Mutation trials on a minibinder for Na(+)-translocating NADH-quinone reductase subunit C

The target is Na(+)-translocating NADH-quinone reductase subunit C from Granulibacter bethesdensis.

Target sequence: MKNRFFLLASVPAAIIGCAAYAETYFTVAQVQALMFPGQTLTEDFRKMTDAQKQEIENRSNTNVEHHKVKLWRAPDGGALMVDQVTGKHEYITYAVAIDKNGAVRDIEIMDYRETYGGQIKDASWRQQFVGKTLDSPLTLEKDIRNISGGTLSARHITDGVRRLLTTYAVLYNNGRQ

Starting binder sequence: QRRGAMTPVDIASLQELLEALRQKYQELQRVGPKDGEERREILHEMGKILRAIMVILDKYERQ

A model of the two together, with the target as the first chain:
């Protein structure tokens, strides 16, 4: 077919670098409106203690980089969490919507600046997280498919979701479930 | 003023969703027709945004 109209877009990336990258960008306000339409969310940011950080790391088998937790509560009983992980060289900003029962409702990629691995933005890949809980493995190549050429991004998002569900349980559910 | 007037929160939410939709349209323009799977995923995301807009608008449709 006609794949060659990107020849104009193949002007050296160094000259039009930001235009050559495929990226998705959502602000916090945009993911709030998208993931909780018609609802006004309320900030409930917290700092975890060192003991809580260690508990989360142990239970999720991940590293916690920062003590601050960015969470908003929804009137429907759910919550929105925003976090960052690294890909190969750039941060990935993502959001996790959690329902009133602590299960993942959806995830969104808010900022992704790498050329490869962008399939983590695809609805078909993100939909694997819907319904996941703390009882789920949430592990690449177990219950979450890998992405060829995007393994670091896929792994770090998957680990990030597991970390955020654990964080929610430890800080917001008083350790329940 | 007033009857069925849209709340400031809903107006702000619609503005954010419309901007998100515009950004997805720009992303769609940069992807060529050869990559049908990527285009389909972008169109799916635009549909999700449109459904969120409709949830908000439905609050006022029956006024």
């Amino acid at each position: 077919m006609k794949n060659r109209f990107f020849l104009l877009a193949s002007v050296p990336a160094a000259i039009i670098g930001c235009a050559a990258y495929a990226e998705t960008y959502f602000t916090v306000a945009q993911v709030q409106a998208l993931m909780f339409p018609g609802q006004t969310l309320t900030e409930d940011f917290r700092k975890m203690t060192d003991a809580q950080k260690q508990e989360i790391e142990n239970r999720s088998n991940t590293n916690v980089e920062h003590h601050k937790v960015k969470l908003w509560r929804a009137p429907d009983g759910g919550a929105l969490m925003v976090d960052q992980v690294t890909g190969k060289h750039e941060y990935i900003t993502y959001a996790v919507a959690i329902d009133k029962n602590g299960a993942v409702r959806d995830i969104e990629i808010m900022d992704y600046r790498e050329t490869y691995g962008g399939q983590i933005k695809d609805a078909s890949w993100r939909q694997q997280f819907v319904g996941k809980t703390l009882d789920s493995p949430l592990t690449l190549e177990k219950d979450i498919r890998n992405i060829s050429g995007g393994t670091l991004s896929a792994r770090h998002i998957t680990d990030g979701v597991r970390r955020l569900l654990t964080t929610y349980a430890v800080l917001y559910n008083n350790g329940r479930q | 003023q007033r009857r069925g007037a849209m709340t400031p929160v809903d107006i702000a939410s619609l503005q954010e969703l419309l901007e998100a939709l515009r950004q997805k349209y720009q992303e769609l323009q940069r992807v060529g027709p050869k990559d049908g799977e990527e285009r389909r995923e972008i169109l799916h995301e635009m549909g999700k945004i449109l459904r969120a807009i409709m949830v908000i608008l439905d609050k006022y449709e029956r006024q």

All structures and effects described here come from computation, and none from experiment.

Trial 1. Under the E27N+A52F variant, interaction with the target is predicted to be disfavoured. The mutations remove a charge from binder helix 1 and add an aromatic ring to helix 2. Neither the start nor the variant settles into a reliable pose, so contacts cannot explain the drop. The start remains the working design.

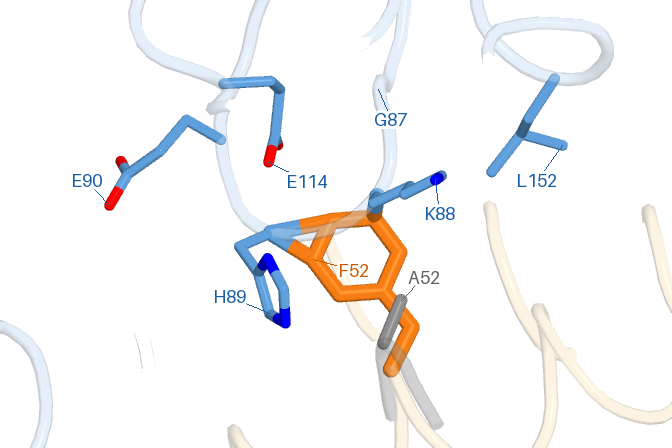
A52F near target G87, K88, H89, E90, E114 and L152, with the old side chain gray, the new one orange and target residues blue. These views use one predicted model apiece and draw its polar contacts as dashes; the text follows the consensus of the predictions, so the two can differ.

Trial 2. Predicted affinity for the E41I+K48W variant goes down. Both mutations replace charged side chains on helix 2 with hydrophobic ones. The binder's placement is still uncertain and their effects cannot be separated. Neither is kept.

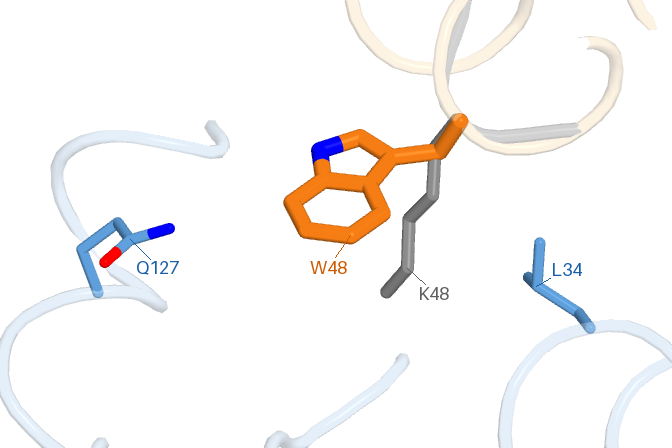
K48W with target L34 and Q127, the old binder overlaid on the new pose.

Trial 3. E19I+K34L is marked as probably a worse binder in the model. Charges again give way to hydrocarbon, this time in helix 1 and the binder's loop. There is no dependable interface to interpret, and the pair is dropped.

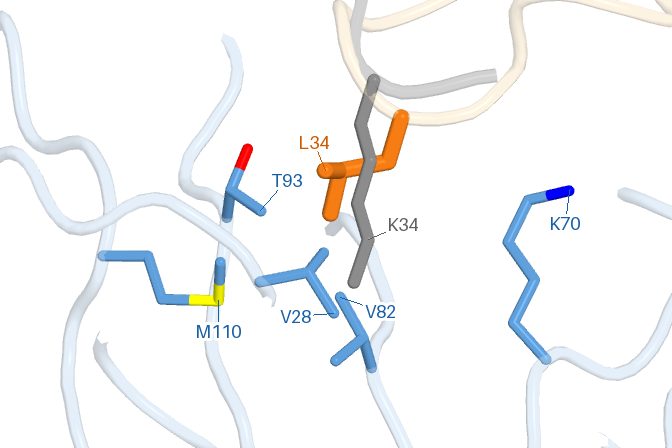
K34L with target V28, K70, V82, T93 and M110, the old binder overlaid on the new pose.

Trial 4. L17I appears detrimental to predicted binding. Isoleucine branches closer to the backbone than leucine and suits a helix somewhat less well, which may matter in helix 1. Without a trustworthy pose this is only a guess. L17 stays.

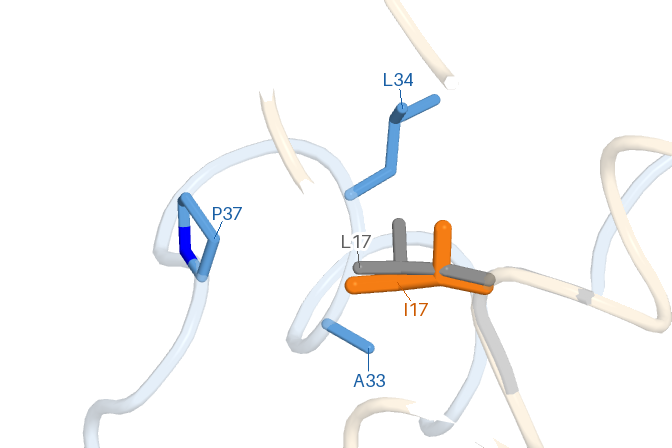
L17I with target A33, L34 and P37, the old binder overlaid on the new pose.

Trial 5. With E16Q+Q23R, the modelled interaction is favoured. A credible pose emerges, with binder Q16 resting against target A29 and Q30, and binder R23 hydrogen bonding to the backbone of target T24. Neutral glutamine may be easier than glutamate to lay against an uncharged helix, while arginine offers a backbone carbonyl a far-reaching donor. The credit cannot be divided, and both mutations enter the working design.

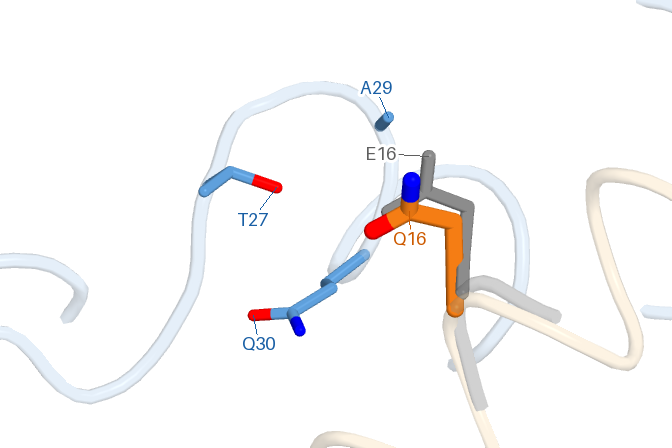
E16Q with target T27, A29 and Q30.

Trial 6. Predicted affinity for E27R+K59R goes down sharply. In the working design, E27 on helix 1 only grazes target Y25, and K59 on helix 2 hydrogen bonds to the backbone of target G38. With the arginines, the pose becomes unreliable. The charge reversal at 27 or the bulkier tip at 59 could be responsible. Both are discarded.

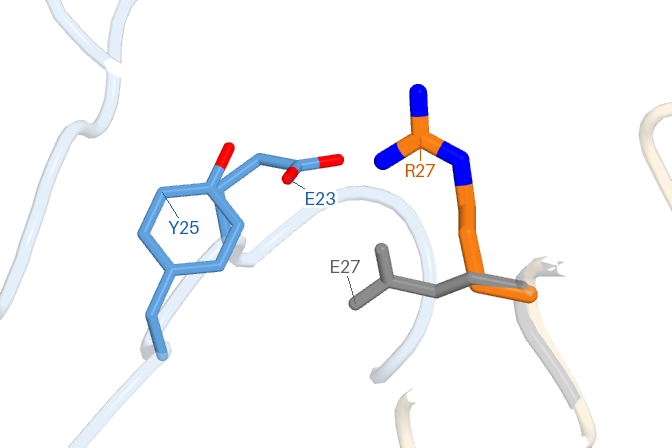
E27R with target E23 and Y25, the variant overlaid on the earlier pose.

Trial 7. E41L is probably a much worse binder, by prediction. Binder E41, on helix 2, lies against target D122 and A123 and hydrogen bonds to the A123 backbone and to S124. Leucine removes the like-charge pairing with D122, but its side chain cannot hydrogen bond, and no clear pose survives. The polar bonds seem to be worth more than the repulsion costs. E41 stays.

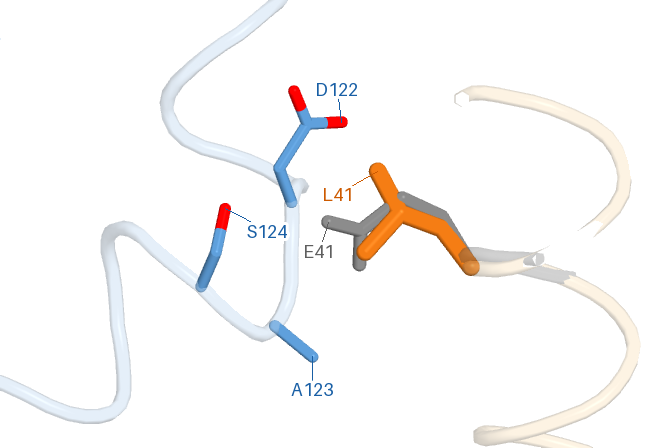
E41L with target D122, A123 and S124, the variant overlaid on the earlier pose.

Trial 8. V9I appears strongly detrimental to computed binding. Binder V9, early in helix 1, just brushes target T40, yet one added carbon leaves the binder without a settled position. So faint a contact does not explain so large a loss. V9 is retained.

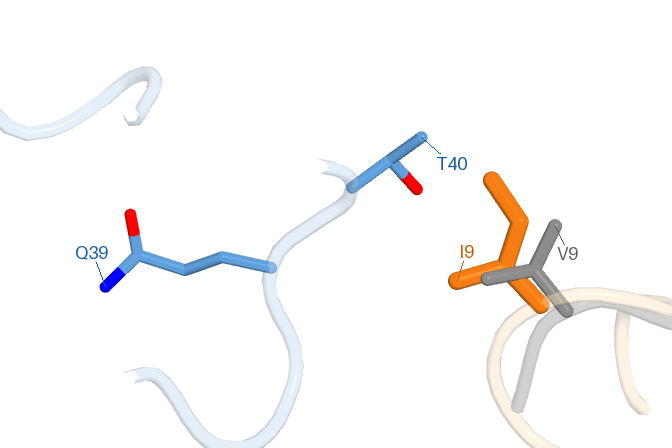
V9I with target Q39 and T40, the variant overlaid on the earlier pose.

Trial 9. Under the I56T variant, the predicted interaction is heavily disfavoured. Binder I56, late in helix 2, lightly touches the target loop at P37 and G38, and with threonine the pose is no longer dependable. A smaller, polar side chain may cover the proline poorly or weaken the binder's own packing, though the light contact establishes neither. I56 stays.

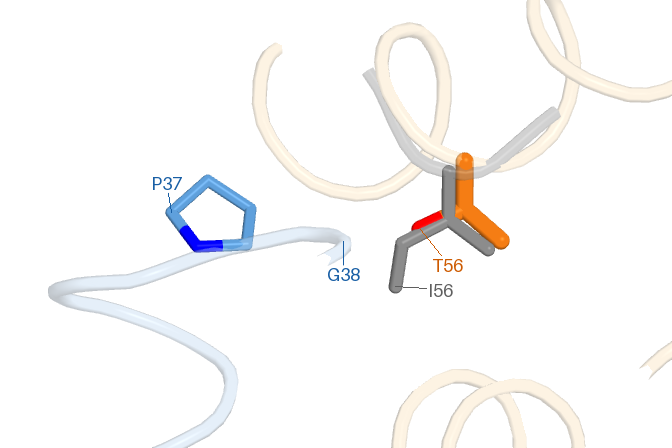
I56T with target P37 and G38, the variant overlaid on the earlier pose.

Trial 10. Predicted affinity for S13Q+V55T goes up. On helix 1, binder S13 scarcely reaches target A33, whereas Q13 sits against it and hydrogen bonds to the backbone of target G38 and Q39. On helix 2, T55 leans on target P37 just as V55 does. Glutamine's length and amide tip offer the likelier explanation, but neither mutation is tested alone. Both join the working design.

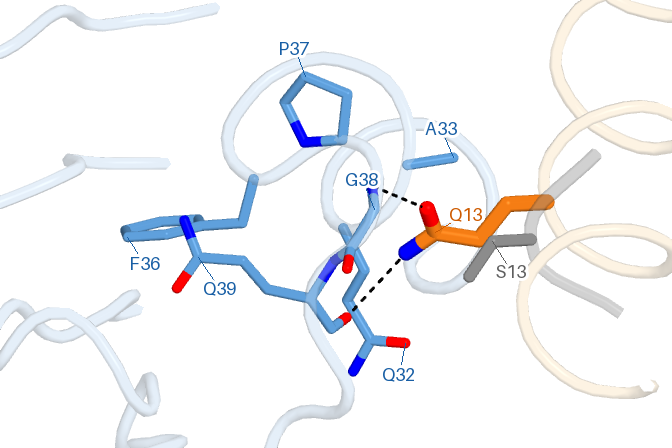
S13Q with target Q32, A33, F36, P37, G38 and Q39.

Trial 11. The model marks Q13K+K24N as probably a far worse binder. Before the change, binder Q13 contacts target A33 and the G38 and Q39 backbone, while binder K24, also on helix 1, only skims target F26. Afterwards the placement is uncertain. Lysine may be unable to reproduce the amide's bonding, although asparagine, a poor helix former, could also contribute. The pair is set aside.

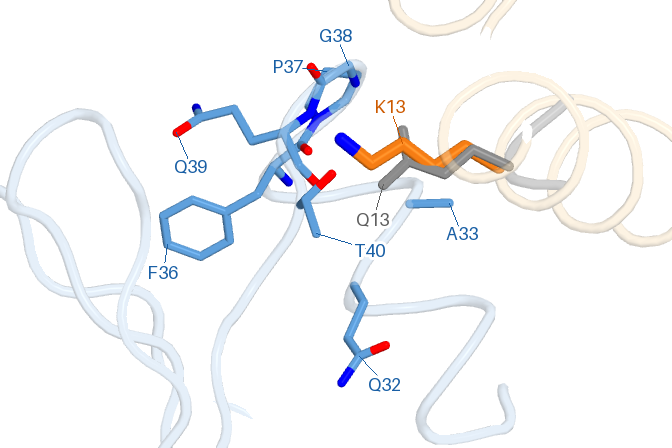
Q13K with target Q32, A33, F36, P37, G38, Q39 and T40, the variant overlaid on the earlier pose.

Trial 12. E45M appears highly beneficial to predicted binding. Binder E45, midway along helix 2, forms a salt bridge with target R126 but also sits close to the negative target E108. M45 gives up both and settles against target F26. A flexible hydrophobic side chain suits an aromatic ring, and this contact, along with relief of the repulsion, plausibly outweighs the lost salt bridge. M45 is carried forward.

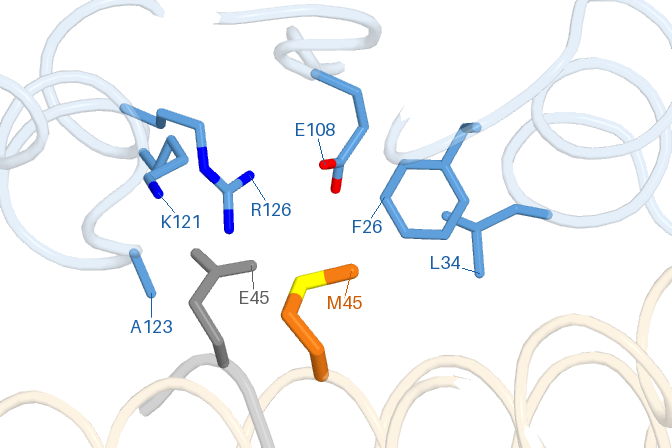
E45M with target F26, L34, E108, K121, A123 and R126.

Trial 13. Under E19T+I53M, the computed interaction is essentially unaffected. Binder position 19 on helix 1 is at the fringe of target Q30 as either residue, and position 53 on helix 2 has no lasting target contact before or after. Both seem peripheral to the interface. The working design is unchanged.

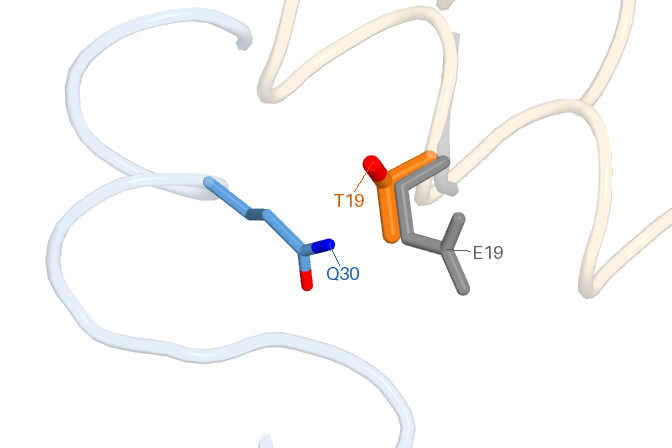
E19T with target Q30.

Trial 14. Predicted affinity for Q26E+I56K falls steeply. Binder Q26 on helix 1 makes no consistent target contact, while I56 now rests on target P37. The variant has no reliable pose. A charged lysine is a poor match for a proline ring, and together with I56T this suggests that position 56 needs a hydrophobic side chain. An effect of Q26E cannot be excluded, and neither mutation is kept.

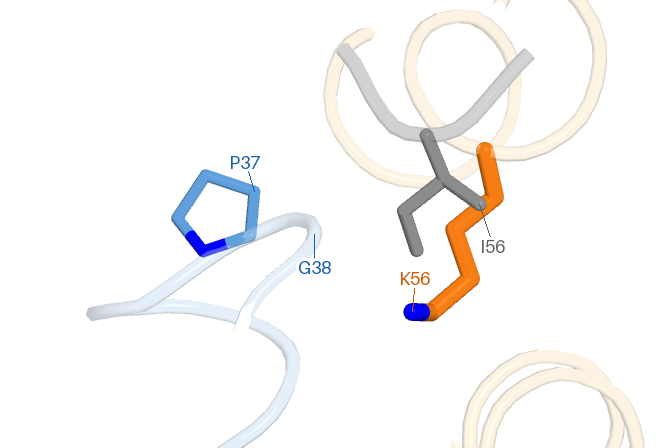
I56K with target P37 and G38.

Trial 15. V9T is probably a neutral change for predicted binding. Binder V9 now lies against target T40, and threonine, nearly the same shape, does likewise. Size may matter more than polarity here, although the larger isoleucine was tried on an earlier working design. V9 stays.

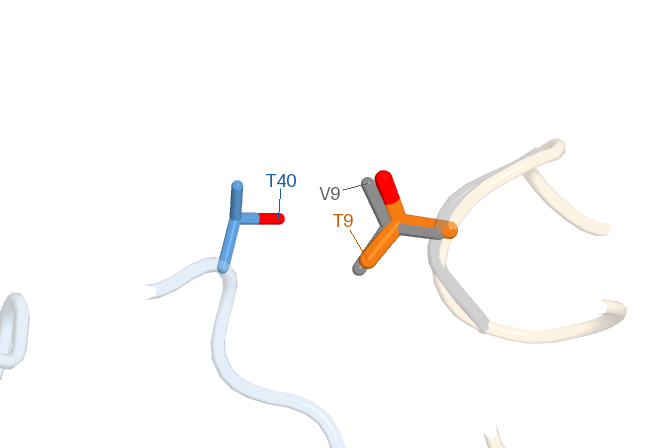
V9T with target T40, the old binder overlaid on the new pose.

Trial 16. V9T+A12S appears inconsequential for modelled binding. This time binder T9 hydrogen bonds to target T40 as well as resting on it, while neighbouring position 12 keeps no stable target contact as alanine or serine. The new bond may simply replace one to water. The pair is not adopted.

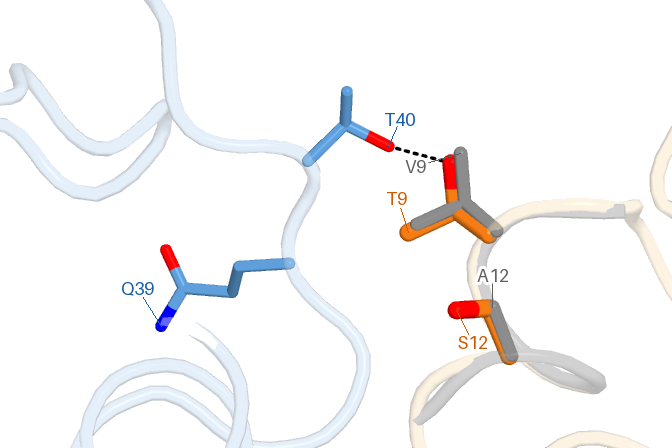
V9T+A12S with target Q39 and T40.

Trial 17. With K59Q, the predicted interaction is about the same. The hydrogen bond from binder K59 to the target G38 backbone fades to a glancing touch. That bond therefore seems dispensable in this design, which makes its loss a doubtful explanation for trial 6. K59 remains.

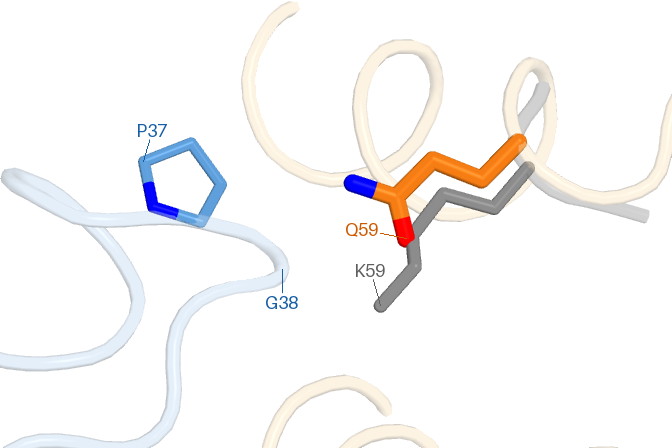
K59Q with target P37 and G38.

Trial 18. Predicted affinity for A20L+E37R stays about level. On helix 1, L20 meets target F26 and Q30 as A20 does. On helix 2, R37 replaces repulsion from target D122 with a salt bridge. The pose also shifts, so that binder M45 gains contact with target L34 and binder A52 loses it. The rearrangement may offset the better charge pairing. Neither mutation is taken up.

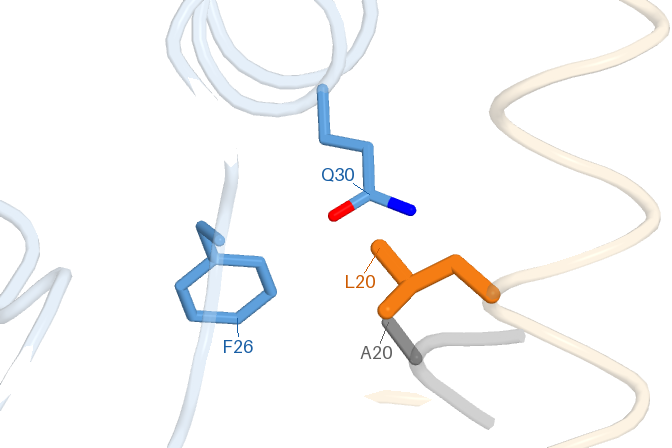
A20L with target F26 and Q30.

Trial 19. Q13W+K48H is probably a much poorer binder, according to the model. Binder Q13 lies on target A33 and bonds to the G38 and Q39 backbone. Binder K48, on helix 2, lies across target L34 and forms salt bridges with target D106 and E108, despite the nearby positive R126. The variant's placement is unresolved. Tryptophan is bulky and lacks the amide, and histidine is short and mostly uncharged, so either could account for the loss. Both are dropped.

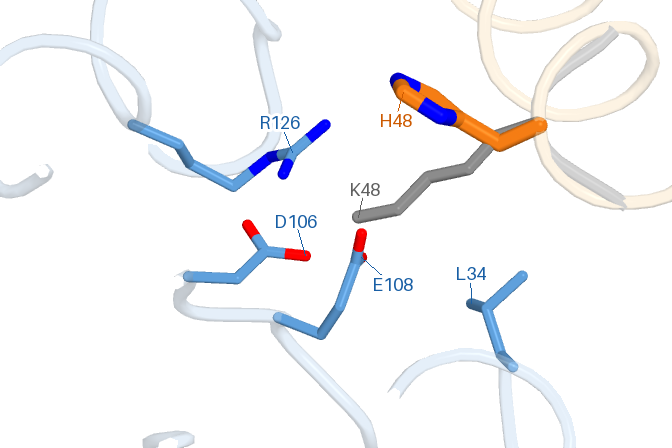
K48H with target L34, D106, E108 and R126, the variant overlaid on the earlier pose.

The best design overall is the working design from trial 12, carrying S13Q+E16Q+Q23R+E45M+V55T. It is predicted to bind far better than the start, and its modelled interface is well defined.

Final binder sequence: QRRGAMTPVDIAQLQQLLEALRRKYQELQRVGPKDGEERREILHMMGKILRAIMTILDKYERQ

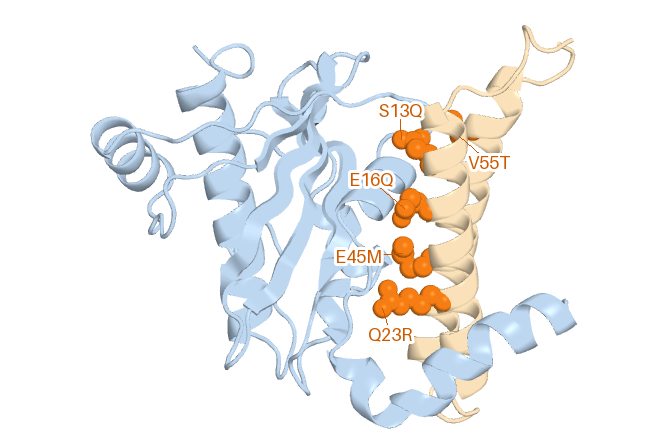
The final complex, with the target pale blue, the binder pale orange and side chains that differ from the start as orange spheres.

The predictions favour a binder that covers target F26, A33, L34 and P37 with hydrophobic side chains. Methionine at binder position 45, against F26, has the clearest support as an improvement. Binder L17 covers A33 and L34, A20 meets F26 and Q30, and A52 spans L34 and P37. Position 56 seems to need a hydrophobic residue on P37, while 55 accepts threonine.

Around that patch, the predictions favour polar side chains with enough reach: binder Q13 for the target G38 and Q39 backbone, Q16 against target A29 and Q30, and R23 for the target T24 backbone. Each arrived in a pair, so its own share is uncertain. Binder E41 is worth keeping for its bond to the target A123 backbone, beside H44, which rests on the same residue. A long positive side chain at 48 suits target D106 and E108, though that position is never varied alone.

The single mutations to avoid on this evidence are V9I, L17I, E41L and I56T, along with a return to glutamate at 45. Lysine or tryptophan at 13, tryptophan or histidine at 48, lysine at 56 and arginine at 27 or 59 are suspect, having appeared only in pairs predicted to bind worse. Binder positions 12, 19 and 53 look tolerant, as do threonine at 9 and glutamine at 59. An extra hydrogen bond or salt bridge at the rim does not necessarily raise predicted affinity.